# A helical minibinder against a putative metal-dependent hydrolase

The target, a putative metal-dependent hydrolase from Pedobacter: MHDLESLKYPIGEYNPPKTITENVLKEWIEQLATLPQEIVEITTGLSNTDLEIPYRPDGWTVRQVVHHLADSHINAYTRVHLTLTEDNPTVRPYHEERWAELADGKTEDIQLSIDILNAMHKRLVALLKTLDINAFDRTYFHPGAEKQFTLGYLVGNYAWHGKHHLAHIQLTLK

The starting binder, 74 residues long: GYSDEEFREFFKEFFKMSKEQLEARLKELTAELERLKGEWAAAKAAGDEARAQAVLEQIFKTMQLLQLIKILLA

Structure prediction before any mutation:
């Protein structure tokens, strides 16, 4: 049923509702607000051995997952700002697996990325809470997907993405 | 990890268990995961890559069973 797939997608894939309501957005924004503290809680007291365990066969180590969260959400932060300030901007895709394999993602202290997530999520959430519901209908173009997406879709995707990788870390530690 | 067929047999076995039995198995497998992490770290420190890889495979199998139990307890 859900053997190796359950390790890869422990909370399932991102599946937003067809209609993104104000209440759904509020829930997603709250998830973004709490994510950095959840990461702090789950990573506190981890040994080097814990940080070096891959979360699945051929998967990233816990250290890489934490750094990937920062990498990914830096890109999300940029895309939110582009979408609010430009008309249907083309966003740049990035090679997340290649970023994760750079020396800093493999070896540096996870606190560096936790600090990035703390500051960046606070600023992002503050911005998102100022927006009228219609702002979430603004779009951007993703050339890798060859598709247009809304700001609302983007917010939900990154709320899911944060919980997705939090679950990956949880698989290795409990 | 376990093959699809092996995993389905564990699902059938665990699905028949009571909540108390699943919680006891969860404790056992959690302790096993911690023991395996220690073995893995020791193998890595000794430069025994063949042993480290064998232990890592056992870690992934244990993680699969823990995930299955957590789903059934949810």
């Amino acid at each position: 049923m859900h053997d190796l797939e359950s390790l890869k997608y422990p909370i399932g894939e991102y599946n937003p509702p067809k209609t993104i309501t104000e209440n759904v957005l509020k829930e997603w924004i709250e998830q973004l607000a709490t994510l950095p503290q959840e990461i702090v809680e789950i990573t506190t007291g981890l040994s080097n051995t814990d940080l070096e365990i891959p979360y699945r066969p051929d998967g990233w180590t816990v250290r890489q997952v934490v750094h990937h969260l920062a990498d990914s959400h830096i890109n999300a932060y940029t895309r939110v700002h582009l979408t609010l300030t430009e008309d249907n901007p083309t966003v740049r895709p990035y090679h997340e697996e290649r970023w994760a394999e750079l020396a800093d993602g493999k070896t540096e202290d996870i606190q560096l990325s936790i600090d990035i997530l703390n500051a960046m999520h606070k600023r992002l959430v503050a911005l998102l809470k100022t927006l009228d519901i219609n702002a979430f209908d603004r779009t951007y173009f993703h050339p890798g997907a060859e598709k247009q997406f809304t700001l609302g879709y983007l917010v939900g995707n990154y709320a899911w993405h944060g919980k997705h990788h939090l679950a990956h870390i949880q698989l290795t530690l409990k | 990890g376990y093959s699809d067929e092996e995993f389905r047999e564990f699902f059938k076995e665990f699905f028949k268990m009571s909540k108390e039995q699943l919680e006891a198995r969860l404790k056992e497998l959690t302790a096993e995961l911690e023991r395996l992490k220690g073995e893995w770290a020791a193998a890595k420190a000794a430069g025994d890559e063949a042993r480290a890889q064998a232990v890592l495979e056992q870690i992934f199998k244990t993680m699969q069973l823990l995930q299955l139990i957590k789903i059934l307890l949810a």

The site brings together three stretches of the target: the N-terminal segment from His2 to Leu7, a helix and loop from Thr49 to Pro57, and the C-terminal segment from Gln170 to Lys174. The binder faces them with three helices. All structures here are modeled, and every effect on binding is a prediction rather than a measurement. Each variant is made from, and compared with, the current lead, which at first is the starting binder.

## The central stretch and the N-terminal edge

The first variant combines L33F and K37E in binder helix 2. Leu33 only grazes target Leu171 and Thr172, while Lys37 forms a salt bridge with target Asp50, rests against Ile53 and hydrogen-bonds to the backbone of Thr172. The predicted effect of the pair on binding is detrimental. The variant cannot be placed reliably on the target. Repulsion between the new glutamate and target Asp50 is a plausible cause, although the two mutations are not separated.

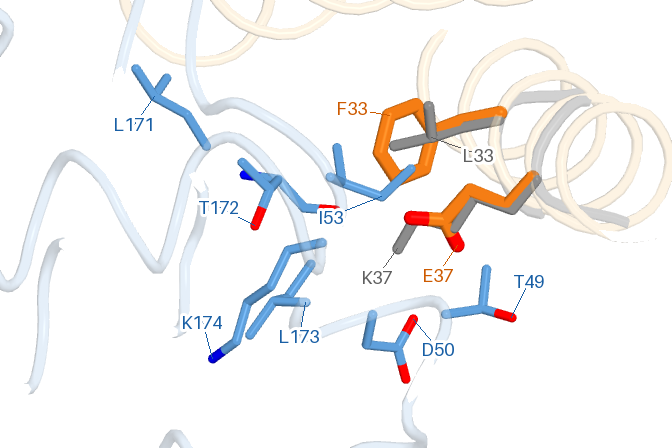
K37E and L33F, overlaid on the lead's pose near target Asp50, Ile53 and Thr172, with old side chains gray, new ones orange and target residues blue. In every panel, a dashed line is a polar contact in that particular model; the discussion ignores those that don't recur across predictions.

F60G removes a ring in binder helix 3 that lies against target Pro54, Arg56 and Pro57. According to the prediction, it makes the binder worse at holding the target. No dependable binding geometry emerges. Prolines offer good surfaces for aromatic packing, so glycine probably forfeits that fit, and it may loosen the helix too.

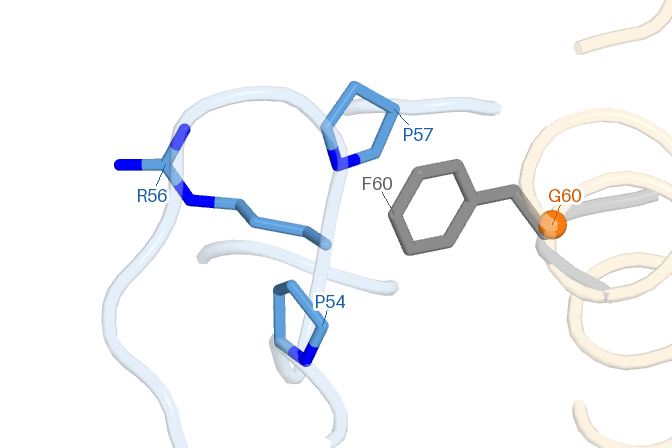
F60G, overlaid on the lead's pose beside target Pro54, Arg56 and Pro57.

D4H and F7E change binder helix 1, where Asp4 sits near the like charge of target Asp3 and Phe7 leans on that same residue. The computed call is no real difference. Binder His4 just brushes target Asp3, and binder Glu7 hydrogen-bonds to target Ser6. Elsewhere, binder Glu34 no longer lies close to the like charge of target Asp50. Gains and losses may cancel, and neither mutation is kept.

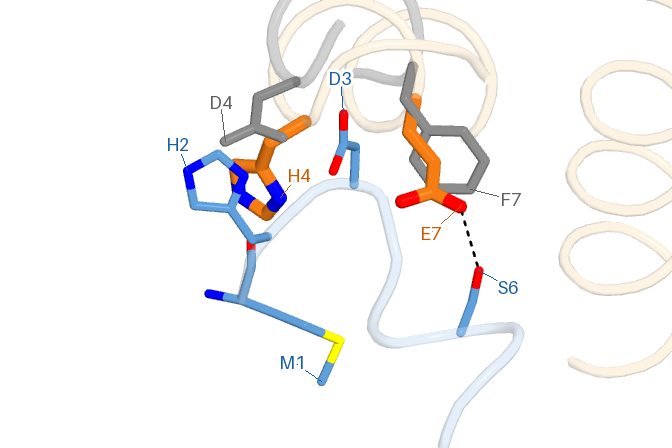
D4H and F7E near target His2, Asp3 and Ser6.

K37L replaces the binder lysine that touches target Asp50, Ile53 and the Thr172 backbone. The model says it weakens the interface with the target. The pose becomes uncertain. Leucine offers hydrocarbon but neither charge nor a side-chain hydrogen bond, which suggests that nonpolar contact alone is insufficient here.

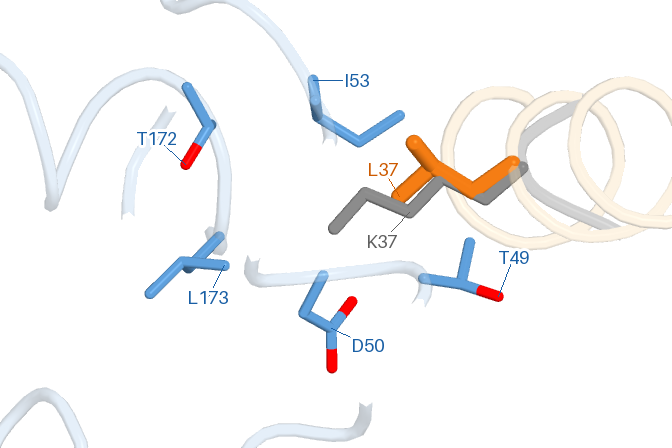
K37L, overlaid on the lead's pose near target Asp50, Ile53 and Thr172.

F7I exchanges the binder ring lying against target Asp3 for a branched aliphatic side chain. Its predicted effect on binding is favorable, and the variant becomes the current lead. Binder Ile7 meets target Leu4, probably a better partner for a nonpolar group than an aspartate is. Other contacts shift as well: binder Phe11 reaches target His2, binder Ile59 meets target Ile53, and binder Gln67 hydrogen-bonds to target Thr172, while binder Gln64 leaves target Leu7. The gain may owe something to this wider adjustment.

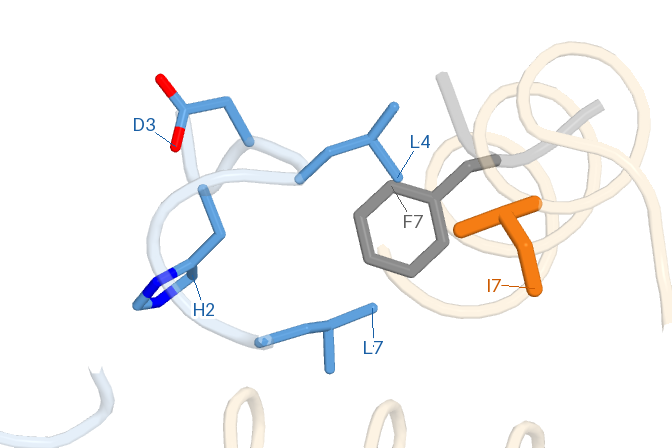
F7I among target His2, Asp3, Leu4 and Leu7.

I7V trims one carbon from the binder isoleucine that touches target Leu4. By the prediction, the binder is about as good at holding the target as before. Valine keeps the same contact, so the extra carbon seems to matter little. The current lead retains Ile7.

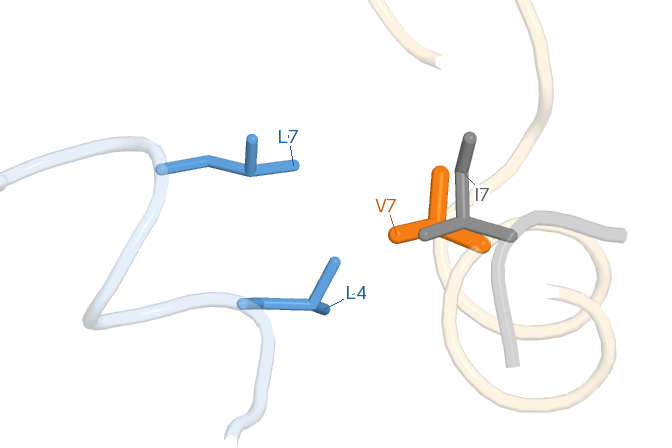
I7V beside target Leu4 and Leu7.

K37R keeps the positive charge of binder Lys37, which in the current lead pairs with target Asp50 and lies along Ile53. The computed call is far worse. No trustworthy pose is found, so contacts cannot explain the loss. Charge alone appears insufficient, and the broader guanidinium group may not fit where the lysine amine does.

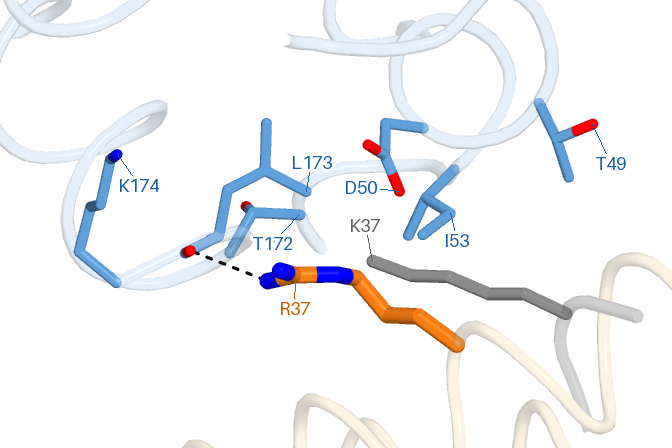
K37R near target Thr49, Asp50 and Ile53.

## The C-terminal segment and its neighbors

Q67A shortens a glutamine in binder helix 3 that contacts target Leu171 and hydrogen-bonds to Thr172. The model says the mutation strengthens the interface, and it is carried forward. Binder Ala67 gives up the hydrogen bond but still touches target Leu171. Alanine favors helices and has no polar side-chain group to strip of water, advantages that may outweigh the lost bond.

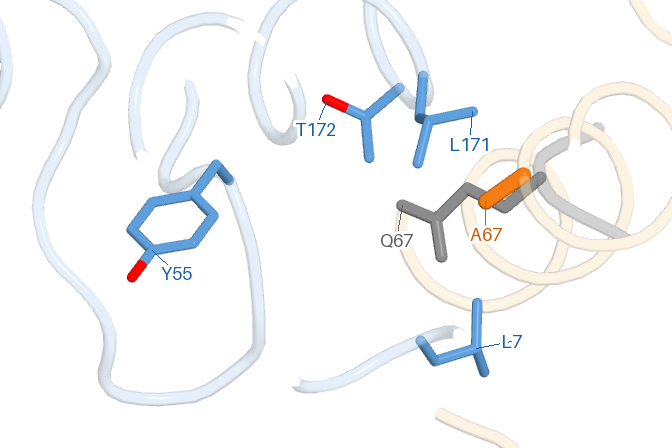
Q67A with target Leu7, Tyr55, Leu171 and Thr172.

D4V puts a nonpolar side chain in place of binder Asp4, which now rests against target Leu4. The modeled effect on binding is detrimental. Valine touches the same leucine, so the contacts offer no explanation. One possibility is that aspartate suits the beginning of a helix better than a beta-branched residue does.

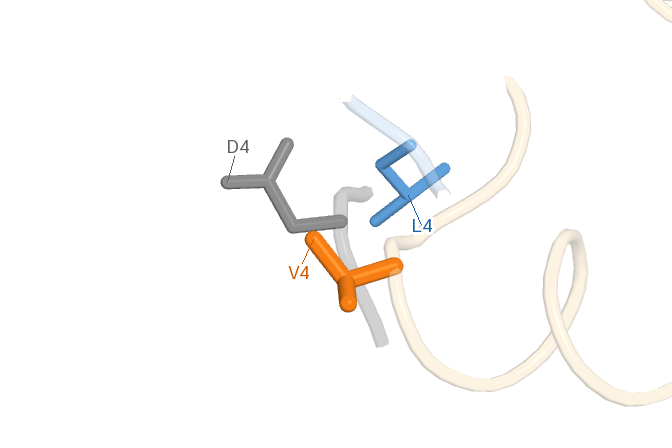
D4V beside target Leu4.

K70T alters a lysine in binder helix 3 that lies across target Leu171 and hydrogen-bonds to the backbone of Gln170, Leu171 and Lys174. According to the prediction, it makes the binder much worse at holding the target. Threonine keeps the packing but none of those bonds, and binder Met63 loses touch with target Tyr55. Carbonyl oxygens at the end of a helix welcome a positively charged donor, and threonine, besides being neutral, is probably too short to reach them.

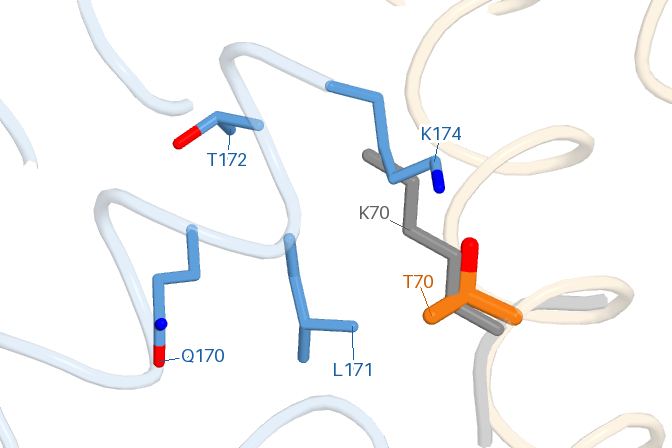
K70T facing target Gln170, Leu171, Thr172 and Lys174.

K37L is now made in the lead carrying F7I and Q67A, where binder Lys37 contacts target Ile53 and forms its salt bridge with Asp50. The predicted call is far worse. Again the binder has no reliable placement, which suggests that the gains elsewhere do not relieve its dependence on this lysine.

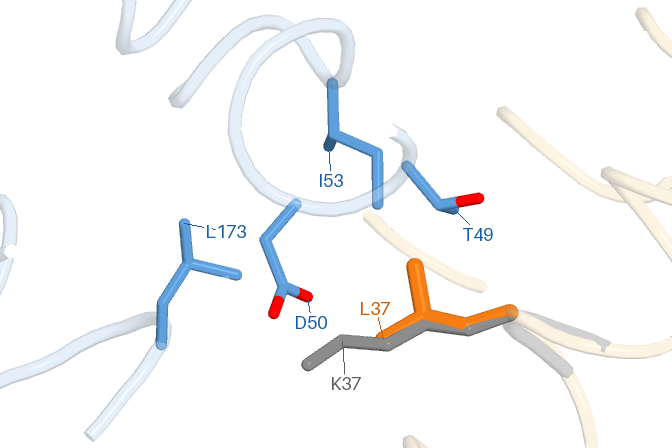
K37L, overlaid on the lead's pose near target Thr49, Asp50, Ile53 and Leu173.

L66R replaces a leucine in binder helix 3 that makes only glancing contact with target Leu171 and Thr172. In the model it strengthens the interface, and the variant becomes the current lead. Binder Arg66 hydrogen-bonds to the backbone of target Thr172 and Lys174, while binder Lys70 gives up its bond to target Leu171. A second long, cationic donor seems to suit the backbone oxygens at this end of the target.

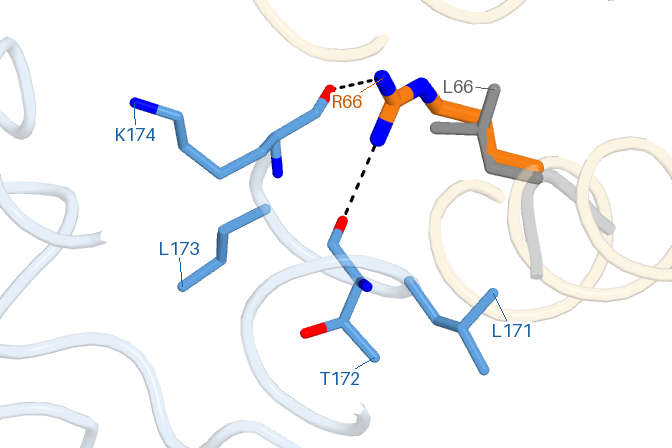
L66R alongside target Leu171, Thr172, Leu173 and Lys174.

## Around target Leu4 and Leu7

D4I substitutes isoleucine for the binder aspartate that touches target Leu4. Its predicted effect on binding is unfavorable. That contact persists, but binder Met63 parts from target Leu173, and binder Leu72 from target His2. As with valine, a beta-branched residue may sit poorly at the start of helix 1. A neighboring leucine is evidently no guarantee that a hydrophobic replacement will help.

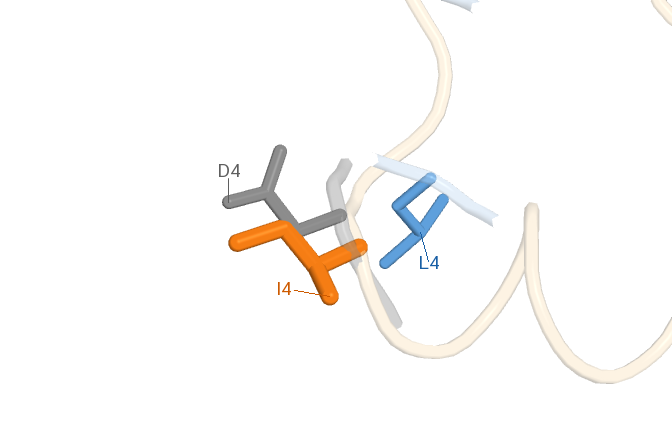
D4I beside target Leu4.

F15N and L68I come together in the next variant. Binder Phe15, in helix 1, has no consistent contact with the target, and binder Leu68, in helix 3, touches target Leu7. According to the prediction, the pair makes the binder better at holding the target, and both mutations are kept. Asn15 likewise finds no regular partner, Ile68 keeps the leucine contact, and binder Leu56 eases away from target Pro54. These contacts do not explain the gain, and neither mutation can be credited alone.

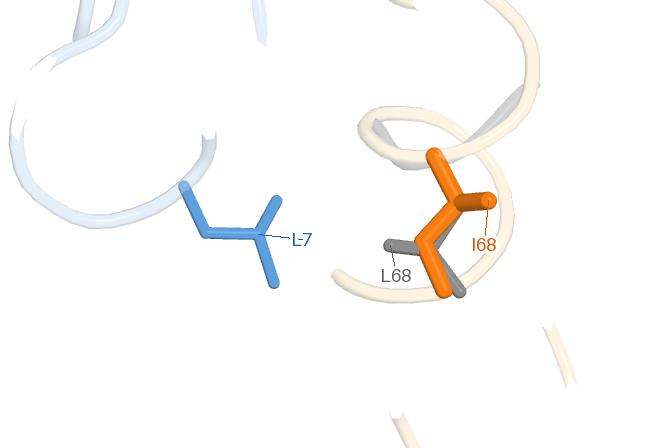
L68I against target Leu7.

I71E introduces a charge at binder Ile71, which nestles among target His2, Ser6, Leu7 and Leu171. The computed call is worse. Glutamate hydrogen-bonds to target His2 and still touches Ser6, but loses both leucines. Binder Met63 also separates from target Ile53, and binder Ile68 from target Leu7. The new bond probably cannot repay the loss of nonpolar packing across the target's two terminal segments.

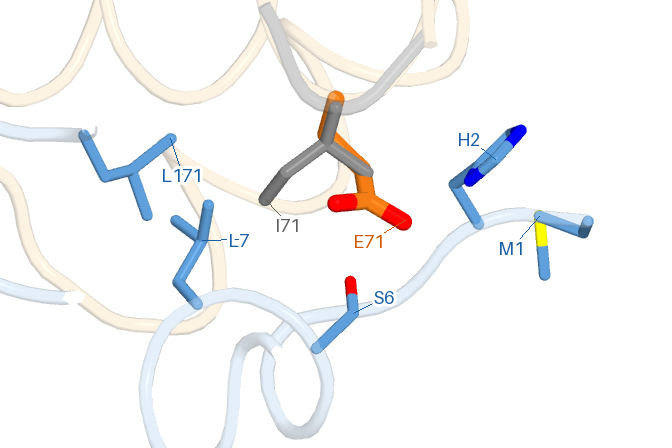
I71E among target His2, Ser6, Leu7 and Leu171.

## The proline loop

L56F enlarges a leucine in binder helix 3 that only skims target Pro54. The model says it greatly weakens the interface. Binder Phe56 contacts target Ile53, Pro54 and Pro57, added packing that does not account for the result. The ring may crowd a surface already served by binder Trp40 and Phe60.

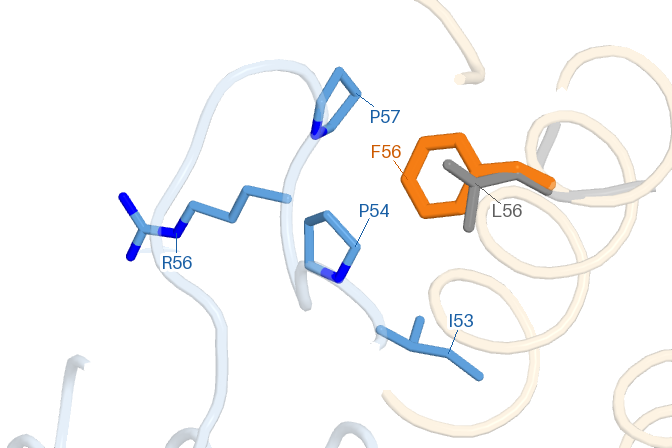
L56F beside target Ile53, Pro54, Arg56 and Pro57.

## The assembled interface

The best design of the series carries F7I, F15N, L66R, Q67A and L68I. It is predicted to bind far better than the starting binder, and its interface is modeled with confidence.

Its sequence: GYSDEEIREFFKEFNKMSKEQLEARLKELTAELERLKGEWAAAKAAGDEARAQAVLEQIFKTMQLRAIIKILLA

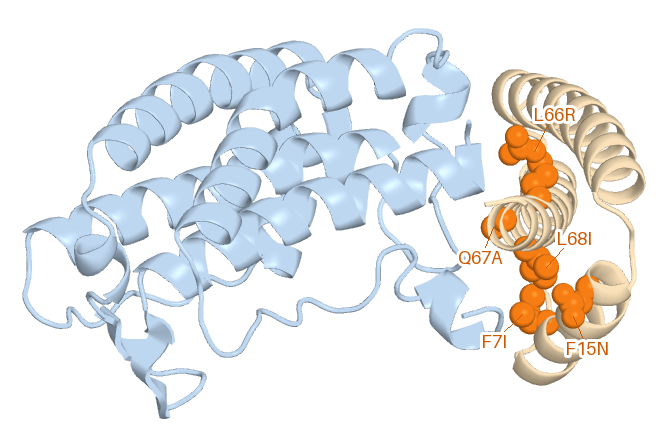
The whole final complex, with the target pale blue, the binder pale orange and the side chains that differ from the start as orange spheres.

Along the target's central stretch, the predictions favor lysine at binder position 37, paired with target Asp50, and phenylalanine at 60 against the proline loop. Binder Trp40 covers target Thr49, Glu52 and Ile53, and binder Met63 spans the central and C-terminal stretches, though neither is varied here.

At the target's C-terminal segment, they favor long, positive donors to the backbone, binder Arg66 and Lys70, with a small Ala67 against target Leu171. At the N-terminal segment, they favor isoleucine or valine at binder position 7, aspartate at 4 and a nonpolar isoleucine at 71, with binder Phe11 and Leu72 adding further packing. Binder Asn15 and Ile68 are supported only as a pair.

The predictions argue against replacing binder Lys37, even with arginine, and against glycine at 60, threonine at 70, glutamate at 71, beta-branched hydrophobic residues at 4 and a bulky ring at 56.